Fitting a nanobody to a bacterial GrpB family protein

A tryptophan sits in a loop of the target, a bacterial GrpB family protein, where two binding loops of the starting nanobody, CDR1 and CDR2, rest against it. The third, CDR3, spans a glutamine-bearing loop and a charged helix. All structures and outcomes here are computed, and none has been checked by experiment.

Target sequence: MAELFHLRDVPRAQLDAERDRVLARLRSALPPAADAREVGSTAIPTLPGKGDLDLLVRAPAPAFDATRAALDALFPRDPQQLSCADYQGYRVPSPLGLDIAIQLTVLDGRWDDFLPFLDALRTDPDLLARYAALKRAWDGRPMDAYREAKAAFIRAALAAQRARRSADQRPSRSRRSPQTGPSSAAST

Starting nanobody: QVQLQESGGGLVQAGDSLRLSCAASGRTSSIYIMGWFRQAPGKEREFVAGINWSDGIAHYADFVKGRFTISRDNVKNTVYLQMNSLKPEDTAVYYCAATLDGDGPPKFRDASYWGQGTQVTVSS

The predicted pose of the binder on its target:
Amino acid sequence: MAELFHLRDVPRAQLDAERDRVLARLRSALPPAADAREVGSTAIPTLPGKGDLDLLVRAPAPAFDATRAALDALFPRDPQQLSCADYQGYRVPSPLGLDIAIQLTVLDGRWDDFLPFLDALRTDPDLLARYAALKRAWDGRPMDAYREAKAAFIRAALAAQRARRSADQRPSRSRRSPQTGPSSAAST
Amino acid sequence: QVQLQESGGGLVQAGDSLRLSCAASGRTSSIYIMGWFRQAPGKEREFVAGINWSDGIAHYADFVKGRFTISRDNVKNTVYLQMNSLKPEDTAVYYCAATLDGDGPPKFRDASYWGQGTQVTVSS
Repeated sequence: MAELFHLRDVPRAQLDAERDRVLARLRSALPPAADAREVGSTAIPTLPGKGDLDLLVRAPAPAFDATRAALDALFPRDPQQLSCADYQGYRVPSPLGLDIAIQLTVLDGRWDDFLPFLDALRTDPDLLARYAALKRAWDGRPMDAYREAKAAFIRAALAAQRARRSADQRPSRSRRSPQTGPSSAAST
Repeated sequence: QVQLQESGGGLVQAGDSLRLSCAASGRTSSIYIMGWFRQAPGKEREFVAGINWSDGIAHYADFVKGRFTISRDNVKNTVYLQMNSLKPEDTAVYYCAATLDGDGPPKFRDASYWGQGTQVTVSS
């Protein structure tokens, strides 16, 4: 039987309590150069979603190994996530049963692309409304088809953003895949 | 939907090479990263290598240490894992996986498609 996508109404107080608990541990344990923040759908309180909590840790290259060592001491690595010289995923146990994930990347590195889509949602009310509508339209429908529709939406949004920026400059440079910022790809 | 089919596994001796292939079909324009995981008996599945679909940049687990190379053929929608200097500890089922664009780095568990796996056995 195919898995279905379901929006979840996780109480905001539970999300906030778990976010604050985990961020406090991170800020106490990580090197000062590392930045820790909430990302993904829950970072925008009005956006519907699955209620997964995603945290992003960004470390400058000289601090990456020390930051990874600190995270390794706090949380188990996610074996089904990328694990390489400039990225490490983690699972965070939750007494409330929430899906909580941490993604560690190098600041300004090739995996440091969570924020552009989140920033676009925060600064473009029409985009946010269309993304929220997409999520509501897929509620109760097959998960794999939802993931494909979501991926297409995000790719189109980031491509449109790059096209607007390029209209001011017109450089002929190759570029990476459309950047991603929202949470659902980074959570279970 | 994306469908993944691995091939190229087999029984080899230590020091030998093998090349695994993973053909992707279906809606392949949605793929963000394709890669390889492996699962040895009694162990959890672990990341081996991945490649960004659009720009071909490769990523490797630390244990690979230059012995394996991941590559892609965009015309055939196929990803290869060239495995050199194979060791008995490389014995595992090797799975091809693909992830789609998301609002962050992909989690293969949530946004992934998986092949059926191909057995690699390295005898001493």

Numbering runs sequentially along each chain, without an antibody scheme. Each variant carries substitutions in the incumbent, the best binder so far.

Imagine a binder that differs from the start only by Asp103Leu + Lys107Phe + Ala111Tyr + Ser112Gly, in CDR3, where only Lys107 makes firm contact, with target Ala186. How would its affinity compare? It is predicted to be higher, and this variant becomes the incumbent. In a shifted pose, Leu103 lies against target Arg147, Lys150 and Ala151, Phe107 meets target Gln81, and the Tyr111 backbone hydrogen-bonds to Arg147. Leucine plausibly suits the hydrocarbon stems of the charged helix residues, though its share cannot be isolated.

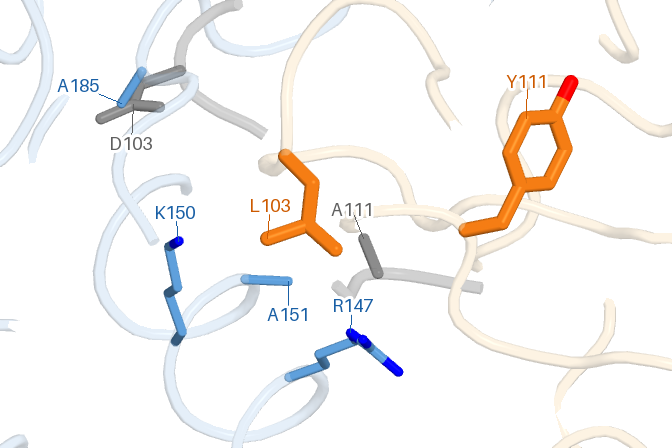
Asp103Leu + Ala111Tyr overlaid near target Arg147, Lys150 and Ala151, with old side chains gray, new ones orange and target residues blue. In every panel, a dashed line is a polar contact in that particular model; the text goes by what most predictions agree on, which may be fewer bonds.

Is the binder improved by Asn52Tyr + Phe107Met + Phe108Thr + Gly112Asn? Phe107 rests on target Gln81, while Asn52 in CDR2 and the other two only graze the target. It appears not: predicted binding worsens sharply. No reliable pose emerges, so contacts cannot explain why.

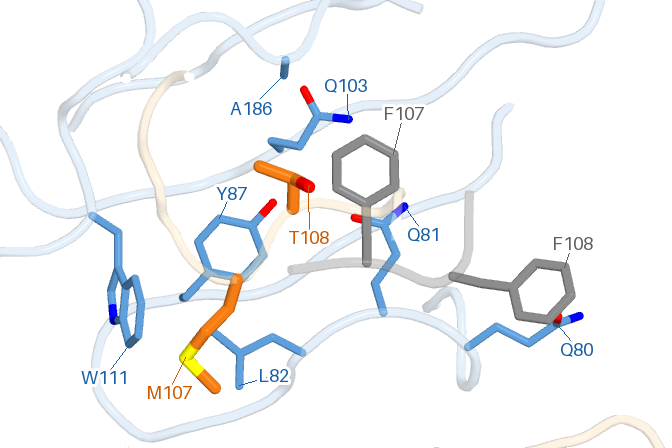
Phe107Met + Phe108Thr laid onto the incumbent's pose near target Gln80 and Gln81.

Does Phe107Met + Phe108Val + Tyr113Arg weaken or strengthen the grip? The two phenylalanines lie by target Gln81, and Tyr113 hydrogen-bonds to target Glu148. It greatly weakens the modelled grip. Met107 keeps its contact, Val108 pairs backbones with target Gln80, and Arg113 forms salt bridges with target Asp144 and Glu148. However, the pose shifts and several framework contacts vanish, so the new bonds may not repay the loss of three aromatic rings.

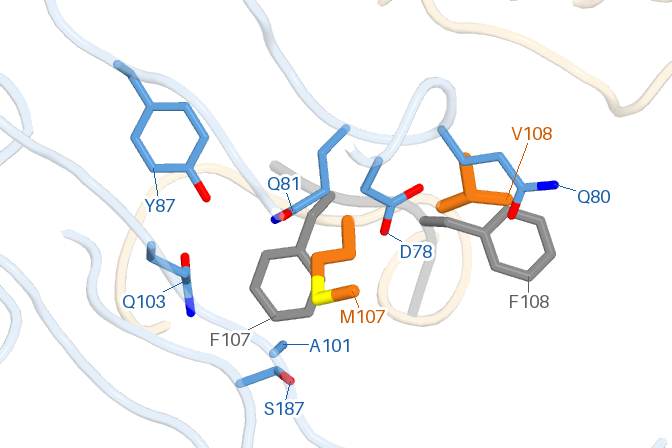
Phe107Met + Phe108Val beside target Gln80 and Gln81.

Gain, loss or no change from Ile33Arg + Asp101Ile + Gly104Tyr + Phe108Leu? Ile33 in CDR1 touches target Trp111, Asp101 touches target Arg155, and the others contact little. A predicted loss. Arg33 still meets the tryptophan, Ile101 keeps a backbone hydrogen bond but loses its packing, and Tyr104 and Leu108 hardly engage. These small differences leave the cause unclear.

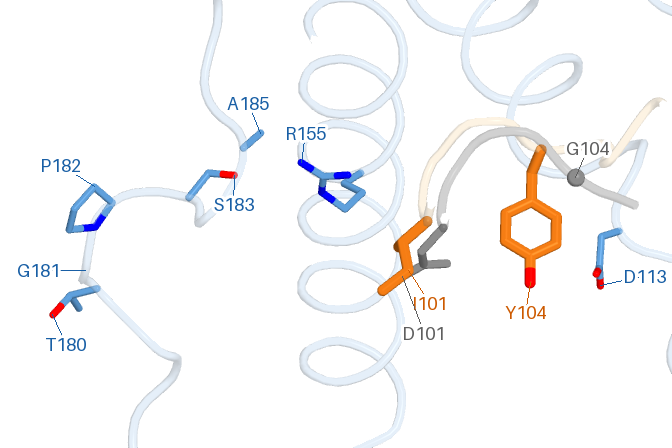
Asp101Ile + Gly104Tyr with target Asp113 and Arg155.

How would affinity compare after Ile57Ser + Gly104His + Pro105His + Pro106Gly? Of these, only Pro105 is well seated, against target Tyr87, Trp111 and Phe114. Computed affinity is higher, giving a new incumbent. Ser57 in CDR2 hydrogen-bonds to target Arg110 and His104 leans on target Asp113. The unchanged Phe108 now settles against target Leu82, Tyr87 and Trp111, perhaps because removing two rigid prolines lets CDR3 rearrange.

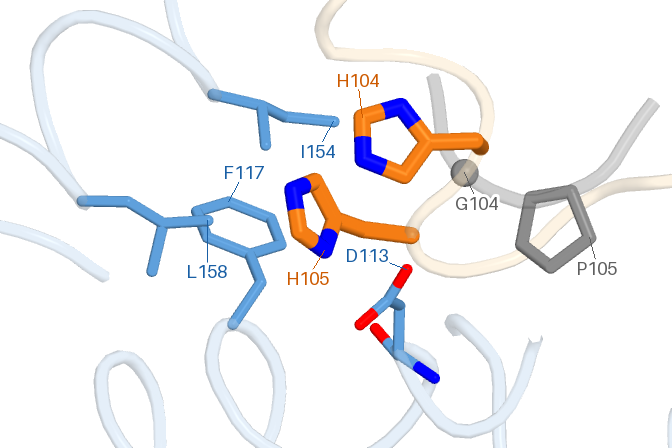
Gly104His + Pro105His overlaid in the new pose near target Asp113, Phe117 and Ile154.

Does Ala58Glu + His59Asn + Tyr111Glu improve the binder? His59 in CDR2 contacts target Cys84, Arg110 and Trp111, while the other two skim the surface. Apparently not: predicted binding is about the same, and the incumbent stays. Asn59 retains similar contacts and Glu111 forms a salt bridge with target Lys150. The pose shifts and binder Phe108 loses its packing, so gains and losses may cancel.

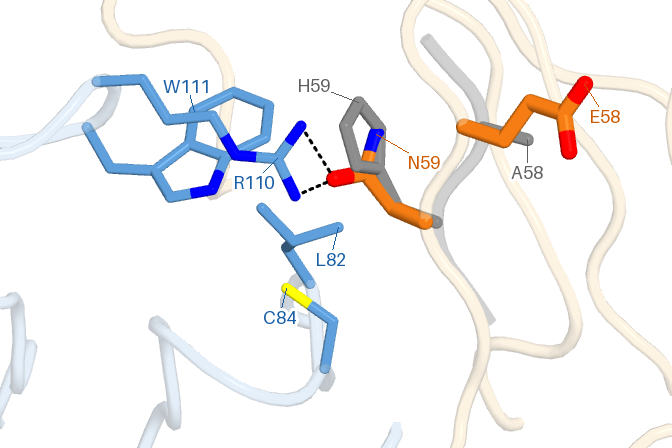
Ala58Glu + His59Asn beside target Cys84, Arg110 and Trp111.

Is the grip tighter or looser with Asp101Gly + Gly106Arg + Asp110Asn? Asp101 contacts target Arg155, Gly106 brushes target Phe114, and Asp110 forms a salt bridge with target Arg147. It is predicted to be much looser. Arg106 pairs with target Asp52, Asp54 and Asp99, but the pose shifts, Gly101 disengages and Asn110 turns to target Gln81. Reaching the acidic patch seems not to compensate for releasing the helix.

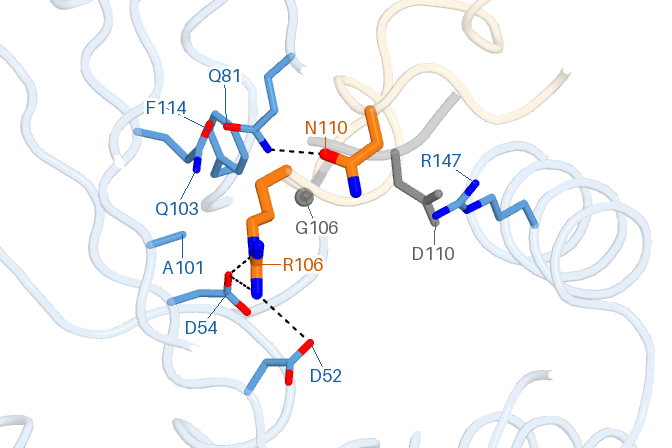
Gly106Arg + Asp110Asn with target Asp52, Asp54, Gln81 and Arg147.

Is there a gain, a loss or no change from Thr99Ile + Asp101Lys + Tyr111Trp? In CDR3, Thr99 has no stable partner, Asp101 lies on target Arg155, and Tyr111 grazes target Arg147. A large computed gain makes this the incumbent. Binder Trp111 hydrogen-bonds to the backbone of target Gln80, and framework Ala61 pairs backbones with target Ser83. Lys101 keeps the backbone bond to Arg155, and Ile99 stays off the target, possibly shaping the loop. The contacts only partly explain so large a change.

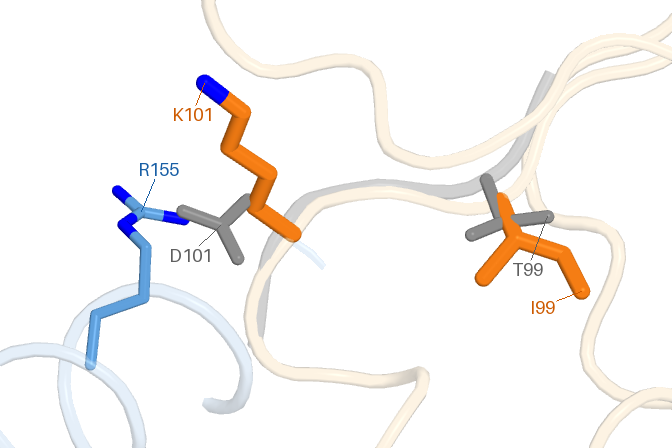
Thr99Ile + Asp101Lys with target Arg155.

Suppose the binder carries Tyr32Arg + Asn52Ile + Gly102Ile + Phe108Trp. What happens to affinity? Tyr32 and Gly102 touch little, Asn52 meets target Trp111, and Phe108 nestles among target Leu82, Tyr87, Trp111 and Phe114. Expected affinity is far lower. Arg32 gains a salt bridge to target Asp113, but Trp108 loses both packing and a backbone bond with Leu82, and binder His59 loses packing too. The larger ring may fit this pocket poorly.

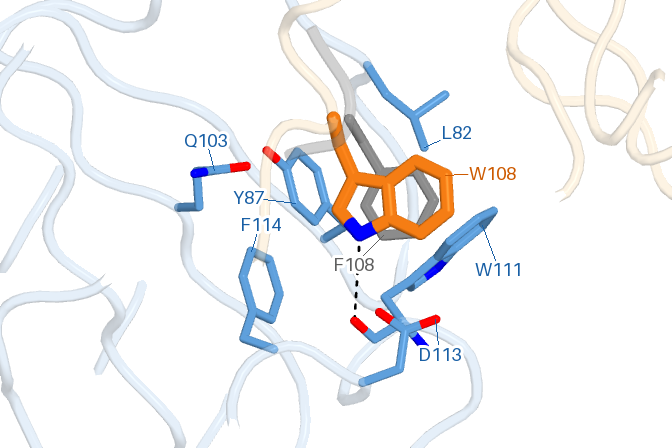
Phe108Trp among target Leu82, Tyr87, Trp111 and Phe114.

Is Tyr32Gly + Leu100Met + Gly102Leu + Leu103Phe an improvement? The firm contacts here belong to the two original leucines, on the target helix around Ala151. It appears not, as modelled binding is far worse. Met100 stays on the helix, but Phe103 leaves it and binder His105 loses contacts with target Asp113 and Ile154. Extra bulk at 102 and 103 may displace the loop.

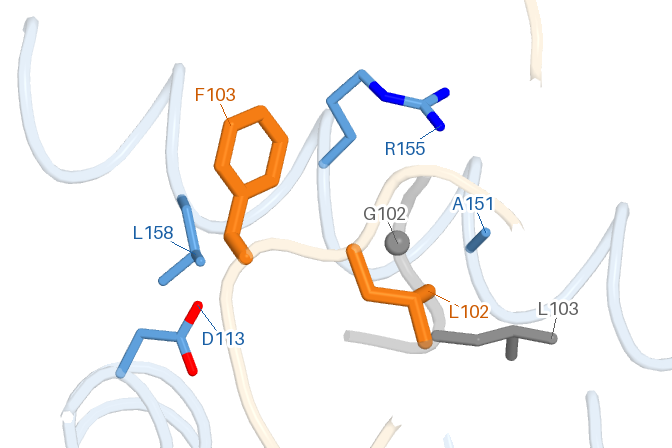
Gly102Leu + Leu103Phe overlaid in the new pose near target Asp113 and Ala151.

Does Ser57Ile + Leu100Phe + Lys101Leu + His104Arg strengthen or weaken the hold? The old residues touch target Arg110, Glu148, Arg155 and Asp113, respectively. The predicted hold is much weaker. In a different pose, Ile57 and Phe100 lack steady partners, Leu101 lies on the helix, and Arg104 pairs with target Asp99 while approaching target Arg91. Lost contacts and repulsion between the arginines could both contribute.

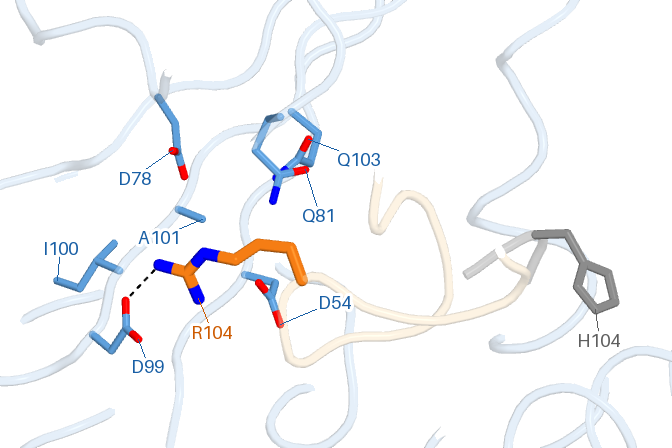
His104Arg overlaid in the new pose near target Asp78 and Asp99.

Gain, loss or neither from Tyr32Leu + His105Lys + Asp110Ser + Gly112Ser? His105 now bonds to the backbone of target Asp113 and rests on target Ile154 and Leu158, Asp110 pairs with target Arg147, and the others are peripheral. A large predicted loss. Lys105 merely touches Asp113, Ser110 cannot form the salt bridge, and binder Phe107 loses its packing. Together these probably loosen CDR3.

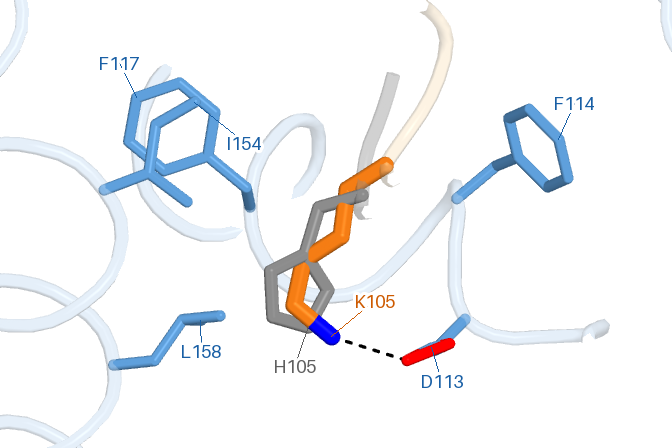
His105Lys with target Asp113, Ile154 and Leu158.

Picture the incumbent with Ile33Thr + Gly102Trp + Leu103Val + Phe108Val. How does affinity compare? Ile33 and Phe108 both touch target Trp111, while Leu103 lies on the helix that Gly102 skims. Predicted affinity is far lower. Without a trustworthy pose, one can only suspect that shrinking three nonpolar side chains removes too much packing.

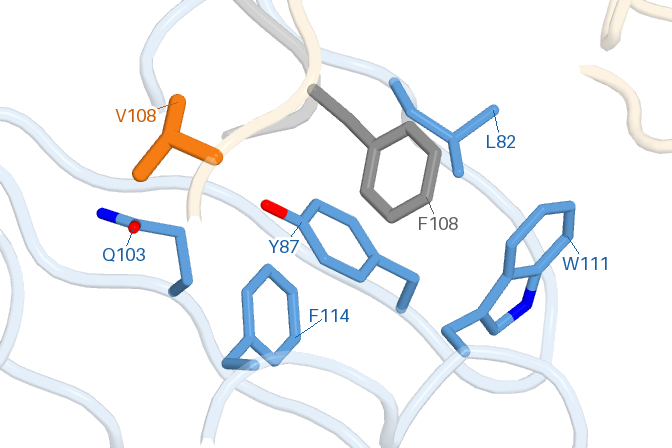
Phe108Val laid onto the incumbent's pose among target Leu82, Tyr87 and Trp111.

Is the binder helped by Leu100Val + Phe107Val + Phe108Val + Asp110Glu? Leu100 and Asp110 hold the helix, Phe107 lies on target Asp54 and Gln103, and Phe108 fills the aromatic pocket. It seems not: computed binding falls steeply. Glu110 preserves the salt bridge, but Val100 disengages, Val107 hardly touches and Val108 moves to target Gln81. Binder Arg109 also loses target Asp52 and Asp54. Valine may be too short for these sites.

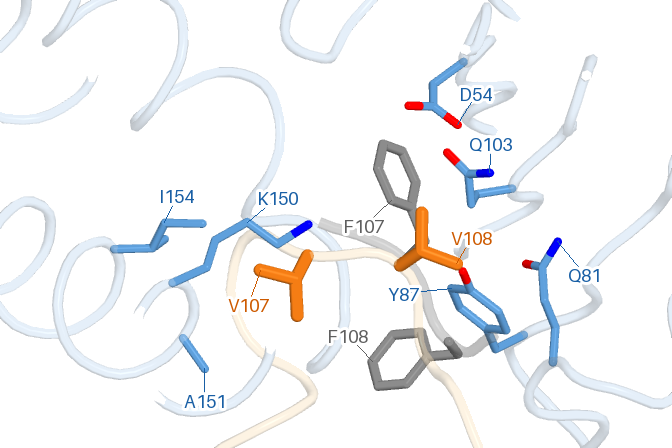
Phe107Val + Phe108Val with target Asp54, Gln81, Tyr87 and Gln103.

Does Asn52Ile + Leu100Ile + Gly102Ser + Leu103Ile weaken or strengthen the grip? Asn52 touches target Trp111, and the rest face the helix. It weakens the predicted grip. Ile52 and Ile100 keep their contacts and Ser102 adds some, but Ile103 loses target Lys150 and Ala151. Isoleucine branches nearer the backbone than leucine, which may spoil the fit at 103.

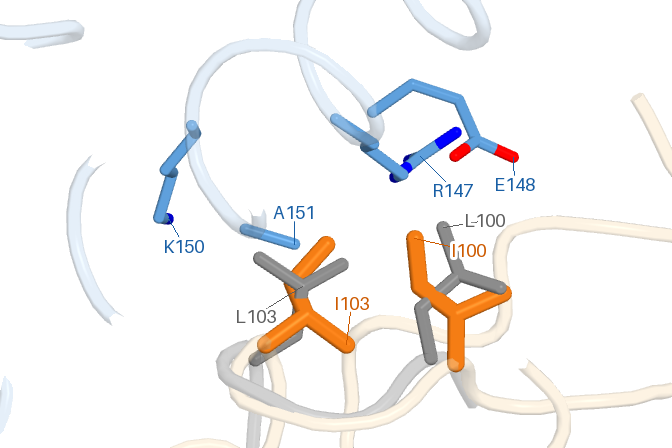
Leu100Ile + Leu103Ile with target Arg147, Glu148, Lys150 and Ala151.

The best design overall, predicted to bind far better than the start, carries Ile57Ser + Thr99Ile + Asp101Lys + Asp103Leu + Gly104His + Pro105His + Pro106Gly + Lys107Phe + Ala111Trp + Ser112Gly.

Final nanobody: QVQLQESGGGLVQAGDSLRLSCAASGRTSSIYIMGWFRQAPGKEREFVAGINWSDGSAHYADFVKGRFTISRDNVKNTVYLQMNSLKPEDTAVYYCAAILKGLHHGFFRDWGYWGQGTQVTVSS

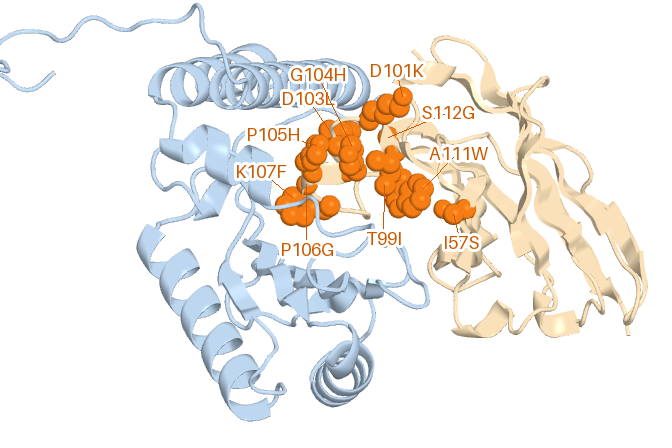
The final complex, with target pale blue, binder pale orange and substituted side chains as orange spheres.

What does this target want from a binder? The predictions favor a CDR3 with closely fitted nonpolar side chains: Phe108 in the pocket around target Trp111, Phe107 against target Asp54 and Gln103, and Leu100 and Leu103 along the helix. They also favor matched charges, with binder Arg109 at target Asp52, Asp54 and Asp99, and binder Asp110 at target Arg147. Binder Ser57, His105, Trp111 and Tyr113 add hydrogen bonds, while the framework holds the target loop from Pro79 to Ser83.

Because substitutions always come in groups, no single effect is established. Still, the predictions disfavor every variant that replaces binder Leu100, Gly102, Leu103, Phe107, Phe108 or Asp110, and they argue against adding salt bridges at the expense of existing packing.